A glutamate sits midway along a target strand, its backbone hydrogen-bonded to a nanobody's CDR3 loop and its side chain beside CDR2. The target is a ChsH2 C-terminal OB-fold domain-containing protein from Pseudomonadota. Structures and effects here are computed, so each verdict comes from a prediction rather than an experiment.

Target sequence: MQTAESRSPETQAAPSLAVLRCGACGKPTYPASAYGCQYCGAEPERGTVEQMPARGTLRNYVTVHAPLVRDMPPPFVVGEVDFAEGIREEVLLDVASEAELAPGMTVQGVIRADAPCGDRYPLRFVPASQEVQR

Starting nanobody, the first lead: QVQLVESGGGLVQAGGSLRLSCAASGIIFSSFSMAWYRQDPGKQRALVARIFRSGSTNYDDSVKGRFTISRDNAKNTVHLQMNSLKPEDTAVYYCNARFFLGSAGYWGQGTQVTVSS

Structure prediction before any mutation:
Amino acid sequence: MQTAESRSPETQAAPSLAVLRCGACGKPTYPASAYGCQYCGAEPERGTVEQMPARGTLRNYVTVHAPLVRDMPPPFVVGEVDFAEGIREEVLLDVASEAELAPGMTVQGVIRADAPCGDRYPLRFVPASQEVQR
Amino acid sequence: QVQLVESGGGLVQAGGSLRLSCAASGIIFSSFSMAWYRQDPGKQRALVARIFRSGSTNYDDSVKGRFTISRDNAKNTVHLQMNSLKPEDTAVYYCNARFFLGSAGYWGQGTQVTVSS
Repeated sequence: MQTAESRSPETQAAPSLAVLRCGACGKPTYPASAYGCQYCGAEPERGTVEQMPARGTLRNYVTVHAPLVRDMPPPFVVGEVDFAEGIREEVLLDVASEAELAPGMTVQGVIRADAPCGDRYPLRFVPASQEVQR
Repeated sequence: QVQLVESGGGLVQAGGSLRLSCAASGIIFSSFSMAWYRQDPGKQRALVARIFRSGSTNYDDSVKGRFTISRDNAKNTVHLQMNSLKPEDTAVYYCNARFFLGSAGYWGQGTQVTVSS
């Protein structure tokens, strides 16, 4: 059986965001949930699920020093990221400190299954140049 | 138990204003991004506005300049100030809370807003 041009398991394509592409208005809803288009309210059956790069522009970030996430030991860094087409999300950043970060830089999603809470929150974000070196 | 309770809906004439409120309990409120969605008859819920933990905001284009989302972390509330209301703003408005990408979200039961011509 042929796979859809798969890669080695360790080098599979970078993580992506699953979005619902609306068949009525053409805009992407994230996450691709059962609620349908977040812009025009069309039924989810009117759209198709597409994969978008988990890559965006970092707006701001903060180091969380309190145990706000169950089983995730502080400190950890959360960033607010602008993705394509108006999608904005708060994400976990996988960096040693804020010294690696600056507003306006490009960040890229990576899978960190071995990180704290990696079984529940494996998607983390890193500076795009750092993703390449790893 | 998580509860989000919306209030402030009602009937208003076009051009008028309403202020929606959402009171949250059962979560550490300051840790969540909060949003308002609305549902037109026969359609699914659509995002109106989101306010992040940082206080930064994101609005649907159709409401920019007319609606303002705000939060009061001391009172565990999020608000939607709706000005210059139009008949097409008629919908059930829902409060939503979410922590970060991939985390579970919570929803209120909704409040009706009706804008008459």

Numbering is sequential along each chain. Every substitution is in the binder, and each design is built from and compared with the current lead.

## Design 1: S56E

Problem: Binder S56, in CDR2, hydrogen-bonds to target E80. What does S56E do?

Solution: The modelled interface deteriorates. The glutamate forms salt bridges with target R59 and R88, but lies close to the negative charge of target E80. Trading a hydrogen bond for repulsion probably outweighs the gains.

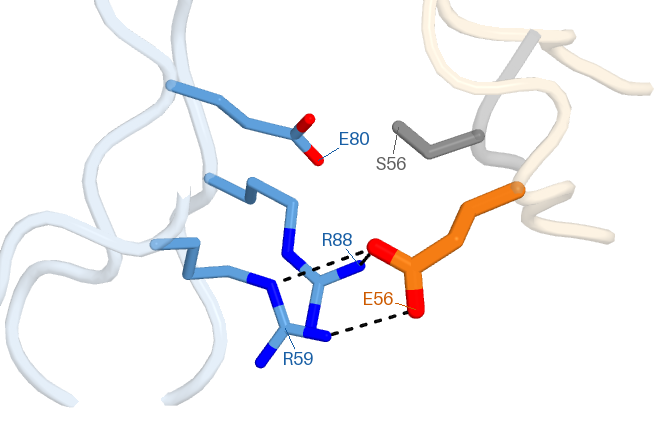
S56E near R59, E80 and R88, with the old side chain gray, the new one orange and target residues blue. Dashes in these pictures mark polar contacts in a single prediction; only those that persist from model to model count as bonds in the text.

## Design 2: S31Q

Problem: Binder S31, in CDR1, only grazes target L68. How does S31Q fare?

Solution: Predicted binding is essentially unchanged, so the lead stays. Glutamine rests against target L68 and binder R53 reaches target V78, but this extra packing apparently adds little.

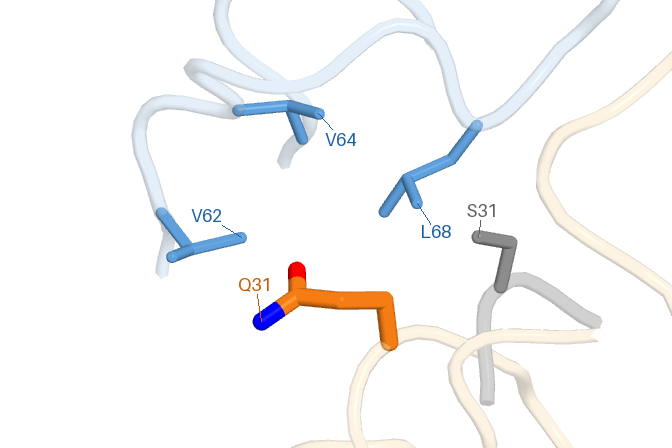
S31Q with target V62, V64 and L68.

## Design 3: F52N

Problem: The ring of binder F52, in CDR2, lies against target E80, R88, E89 and E90. What follows from F52N?

Solution: Computed binding goes down, and no reliable pose emerges. Charged side chains have nonpolar stems that a ring can cover, and a small amide probably cannot do the same.

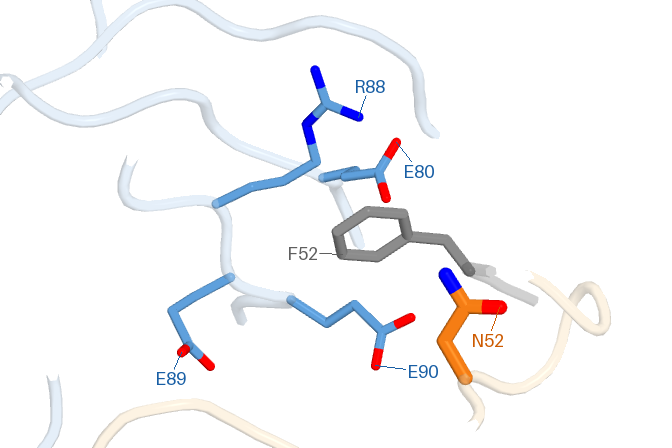
F52N with target E80, R88, E89 and E90.

## Design 4: F52S

Problem: What happens when F52S puts serine in place of that ring over target E80 and R88 to E90?

Solution: The substitution is predicted to impair binding. Serine only brushes target E90, the pose moves, and hydrogen bonds from binder S56 to target E80 and binder T57 to target R88 disappear. The ring seems to help seat its CDR2 neighbours.

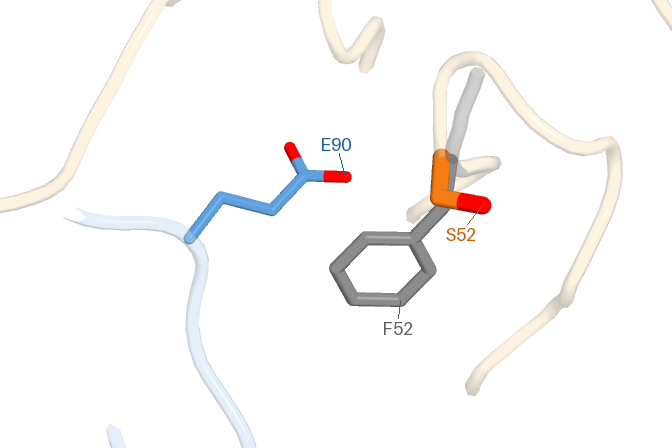
F52S near target E90, with the old binder laid onto the new pose.

## Design 5: F52E

Problem: Binder F52 touches both acidic and basic residues in target E80, R88, E89 and E90. What is the effect of F52E?

Solution: The modelled interface deteriorates sharply, leaving no trustworthy pose. The likely cost is twofold: the ring is gone, and a negative charge enters a mostly acidic patch.

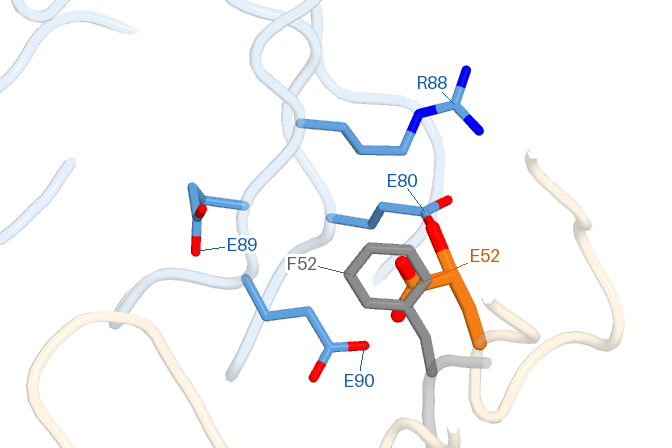
F52E with target E80, R88, E89 and E90.

## Design 6: S54D

Problem: Binder S54, in CDR2, hydrogen-bonds to target E80. How does S54D compare?

Solution: Predicted binding is greatly reduced, and the binder has no dependable placement. A hydroxyl can donate a hydrogen bond to glutamate, whereas aspartate would be expected to repel it.

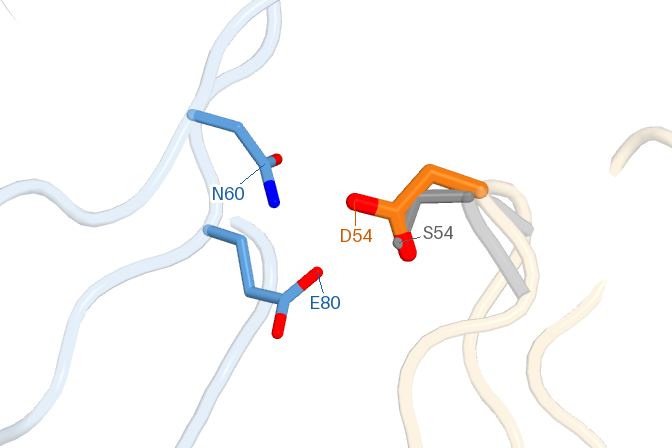
S54D near target N60 and E80, with the variant laid onto the earlier design's pose.

## Design 7: S31R

Problem: Binder S31 makes only glancing contact with target L68. What does S31R bring?

Solution: Computed binding goes down. Arginine packs against target L68, much as glutamine does, and binder F100 gains contact with target V91. These contacts do not explain the loss, though a charge may be unwelcome beside leucine.

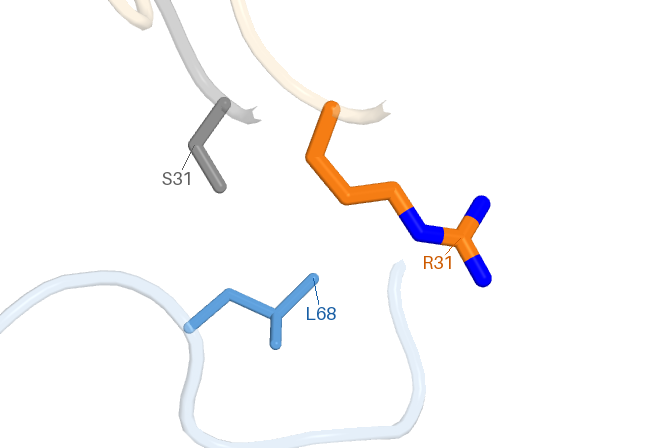
S31R with target L68.

## Design 8: F52G

Problem: F52G removes the side chain that covers target E80 and R88 to E90. How does the interface respond?

Solution: Predicted binding falls steeply, with no convincing pose. Glycine offers nothing to pack with and may also loosen CDR2.

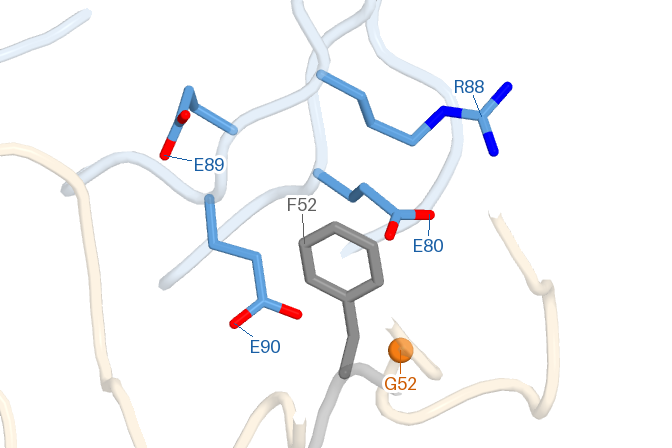
F52G with target E80, R88, E89 and E90.

## Design 9: F52R

Problem: F52R sets a positive charge where the ring meets target E80, R88, E89 and E90. What results?

Solution: The modelled interface deteriorates. Arginine forms a salt bridge with target E80 and hydrogen-bonds to the backbone of target R88, but the pose shifts and binder T57 loses its bond to that residue. With every replacement tried here faring worse, the ring's shape appears to matter more than matching charges.

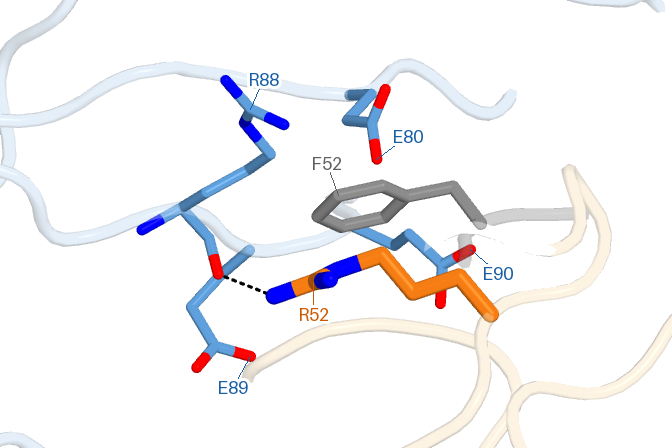
F52R with target E80, R88, E89 and E90.

## Design 10: S33D

Problem: Binder S33, in CDR1, sits just within reach of target E90. What does S33D do?

Solution: It is predicted to impair binding severely, and the pose becomes uncertain. Repulsion from target E90 is the likely reason, so even a lightly engaged position can be sensitive to charge.

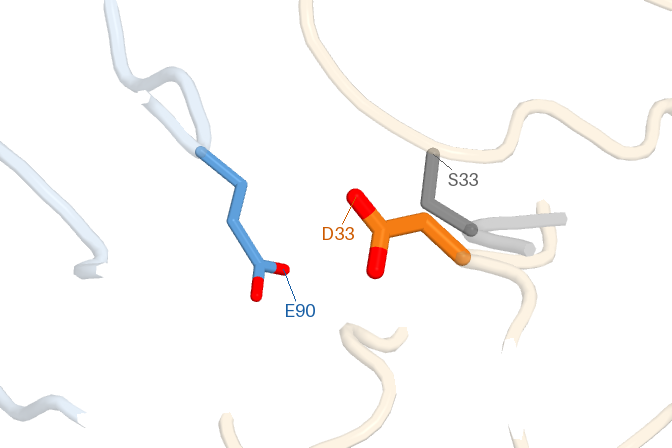
S33D with target E90.

## Design 11: N58I

Problem: Binder N58, in CDR2, skims target G86 and R88. How does N58I fare?

Solution: The modelled interface improves, and this design becomes the current lead. Isoleucine packs against target R88, while binder R53 reaches target V78. The latter contact also appears in designs that gain nothing, so nonpolar packing on the arginine's long stem is the likelier cause.

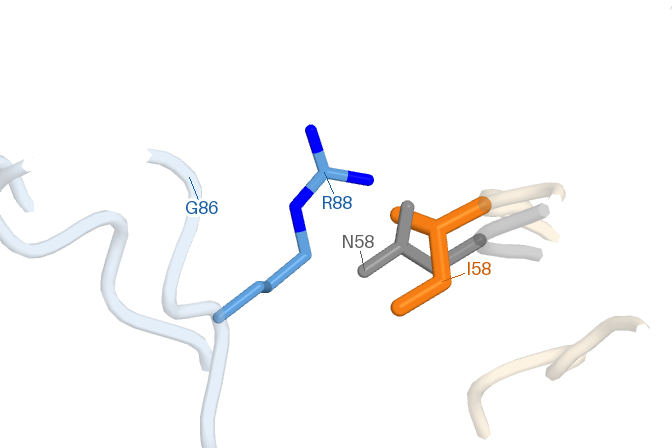
N58I with target G86 and R88.

## Design 12: T57F

Problem: Binder T57, in CDR2, hydrogen-bonds to target R88 through its backbone. What is the effect of T57F?

Solution: Predicted binding is reduced, so threonine stays. The backbone bond survives and the ring finds no new partner, while binder R45 loses its packing on target Y35. The local contacts give no clear explanation.

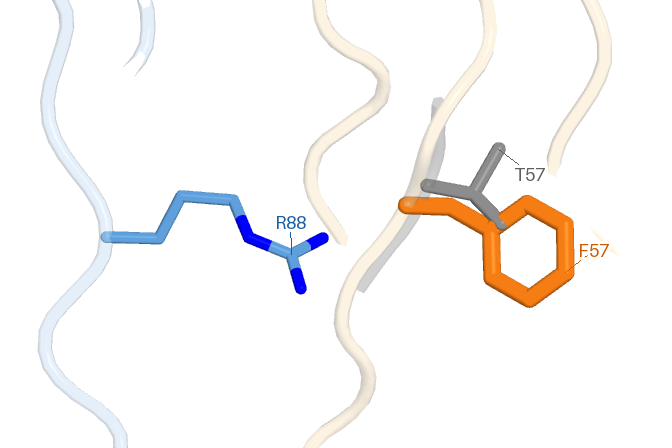
T57F with target R88.

## Design 13: S103P

Problem: Binder S103, in CDR3, lightly touches target Y121. What follows from S103P?

Solution: Computed binding goes up markedly, and S103P joins N58I in the current lead. Proline makes no lasting target contact, but its neighbours rearrange: binder F100 trades target V69 for V78, and binder L101 gains target L92. Proline restricts the backbone, so it may favor a loop shape that fits this surface.

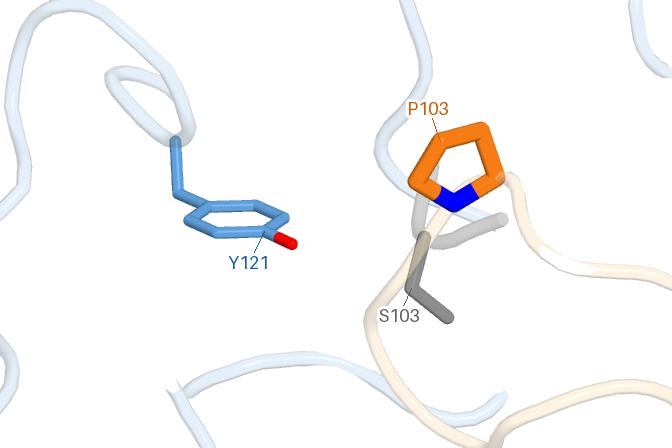
S103P with target Y121.

## Design 14: F52S, F100Y and L101R

Problem: In the current lead, binder F52 contacts target E80, R88 and E90. In CDR3, F100 contacts target F76, V78 and E90, and L101 contacts target V69 and L92. What do F52S, F100Y and L101R do together?

Solution: The modelled interface deteriorates badly, and no credible pose remains. F52S alone is harmful in design 4 and probably contributes. A hydroxyl and a charge may also suit the nonpolar CDR3 contacts poorly, but their effects cannot be separated.

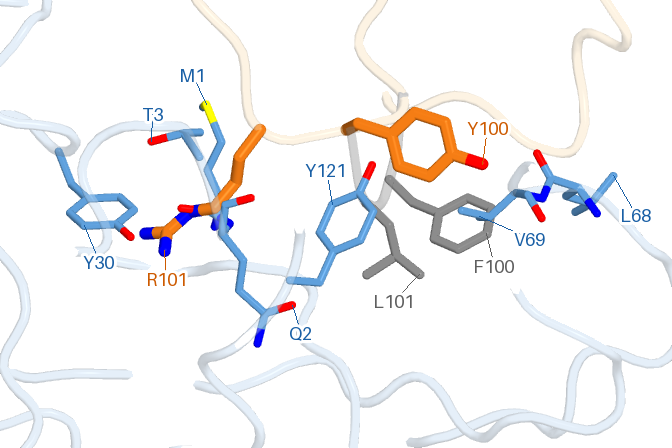
L101R and F100Y near target Y30, L68, V69 and Y121, with the variant laid onto the earlier design's pose.

## Design 15: S31F, F100L and L101N

Problem: Binder S31 grazes target L68, F100 lies on target F76, V78 and E90, and L101 lies on target V69 and L92. What do S31F, F100L and L101N do together?

Solution: Predicted binding is improved, and all three enter the current lead. Binder F31 packs against target V64 and L68, and binder L100 settles among target V78, E90, V91, L92 and Y121. Binder N101 hydrogen-bonds to target Y30, packs against E89 and V91, and pairs backbone to backbone with E90. Leucine may fit the nonpolar patch while asparagine supplies a polar anchor, but this design cannot assign the credit.

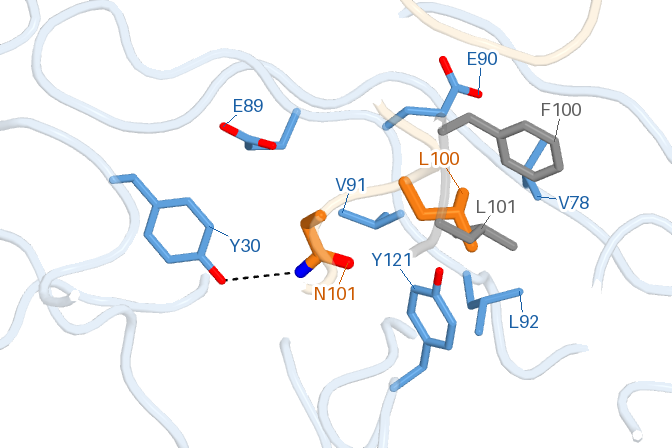
F100L and L101N with target Y30, V78, E89, E90, V91, L92 and Y121.

## Design 16: T57A

Problem: The backbone of binder T57 still hydrogen-bonds to target R88. How does T57A compare?

Solution: Computed binding holds about level, and the lead is kept. Alanine retains only a faint contact with target R88. Since T57F keeps the hydrogen bond and fares worse, that bond does not seem decisive, and excess bulk may matter more.

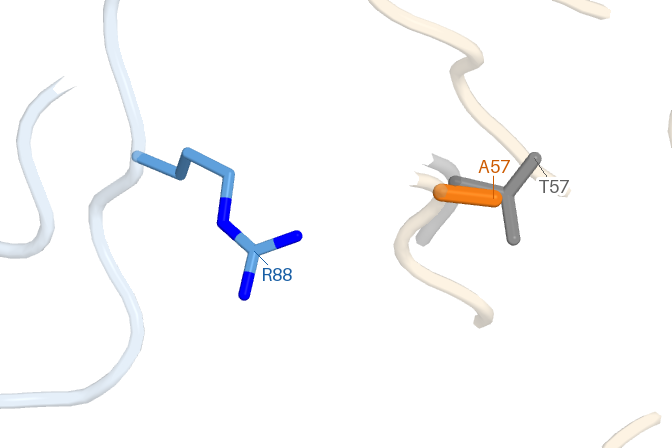
T57A with target R88.

## Design 17: F31G

Problem: Binder F31 rests on target V64 and L68. What does F31G do?

Solution: Predicted binding is about the same, so F31 stays. Glycine hardly reaches target L68, and binder R53 swaps its salt bridge with target E90 for packing and a backbone hydrogen bond there. The ring looks dispensable, suggesting that design 15 owes its gain mainly to the CDR3 pair.

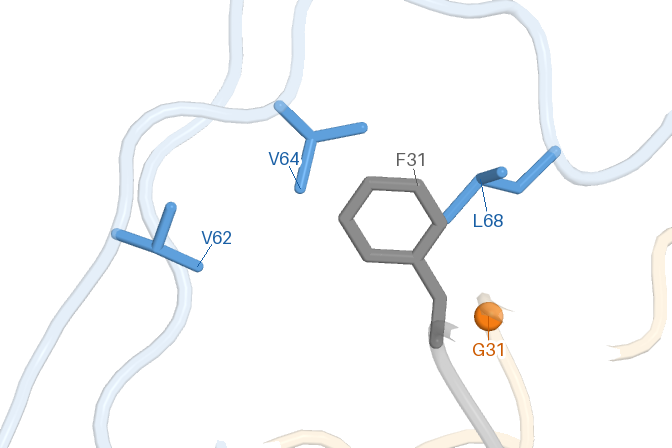
F31G with target V62, V64 and L68.

## What the target wants

The best overall is design 15, carrying S31F, N58I, F100L, L101N and S103P. Its modelled interface is confident, and its predicted binding is much better than the starting nanobody's.

Final sequence: QVQLVESGGGLVQAGGSLRLSCAASGIIFSFFSMAWYRQDPGKQRALVARIFRSGSTIYDDSVKGRFTISRDNAKNTVHLQMNSLKPEDTAVYYCNARFLNGPAGYWGQGTQVTVSS

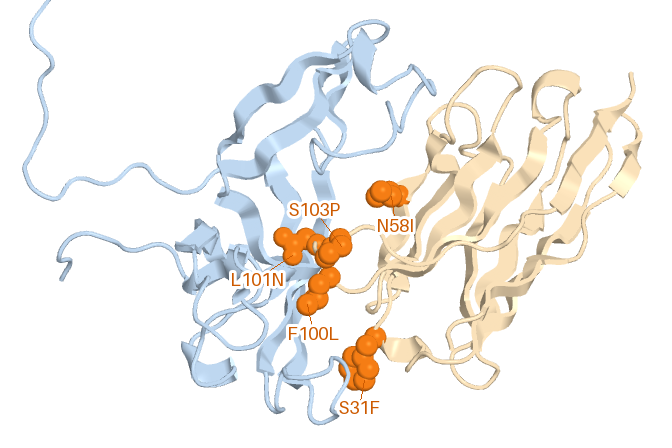
The final complex, with the target pale blue, the binder pale orange and side chains that differ from the start as orange spheres.

In CDR2, the predictions favor phenylalanine at binder position 52 over the target's charged strands, serines at 54 and 56 to hydrogen-bond with target E80, and isoleucine at 58 against target R88.

In CDR3, they favor proline at 103, probably for loop shape, and leucine at 100 with asparagine at 101, supported only as a pair. These meet the nonpolar patch around target V78 and L92, and target Y30 and the E90 backbone, respectively. Binder R98 pairs with target E89, F99 covers target L68 and V69, and framework residues 43 to 45 and 47 meet the target loop from Y35 to E43, though none of these binder positions is varied.

The predictions argue against replacing binder F52, and against acidic residues at 33, 54 or 56, near the target's glutamates. Position 31 tolerates several side chains but fares worse with arginine, and position 57 accepts alanine but not the bulk of phenylalanine.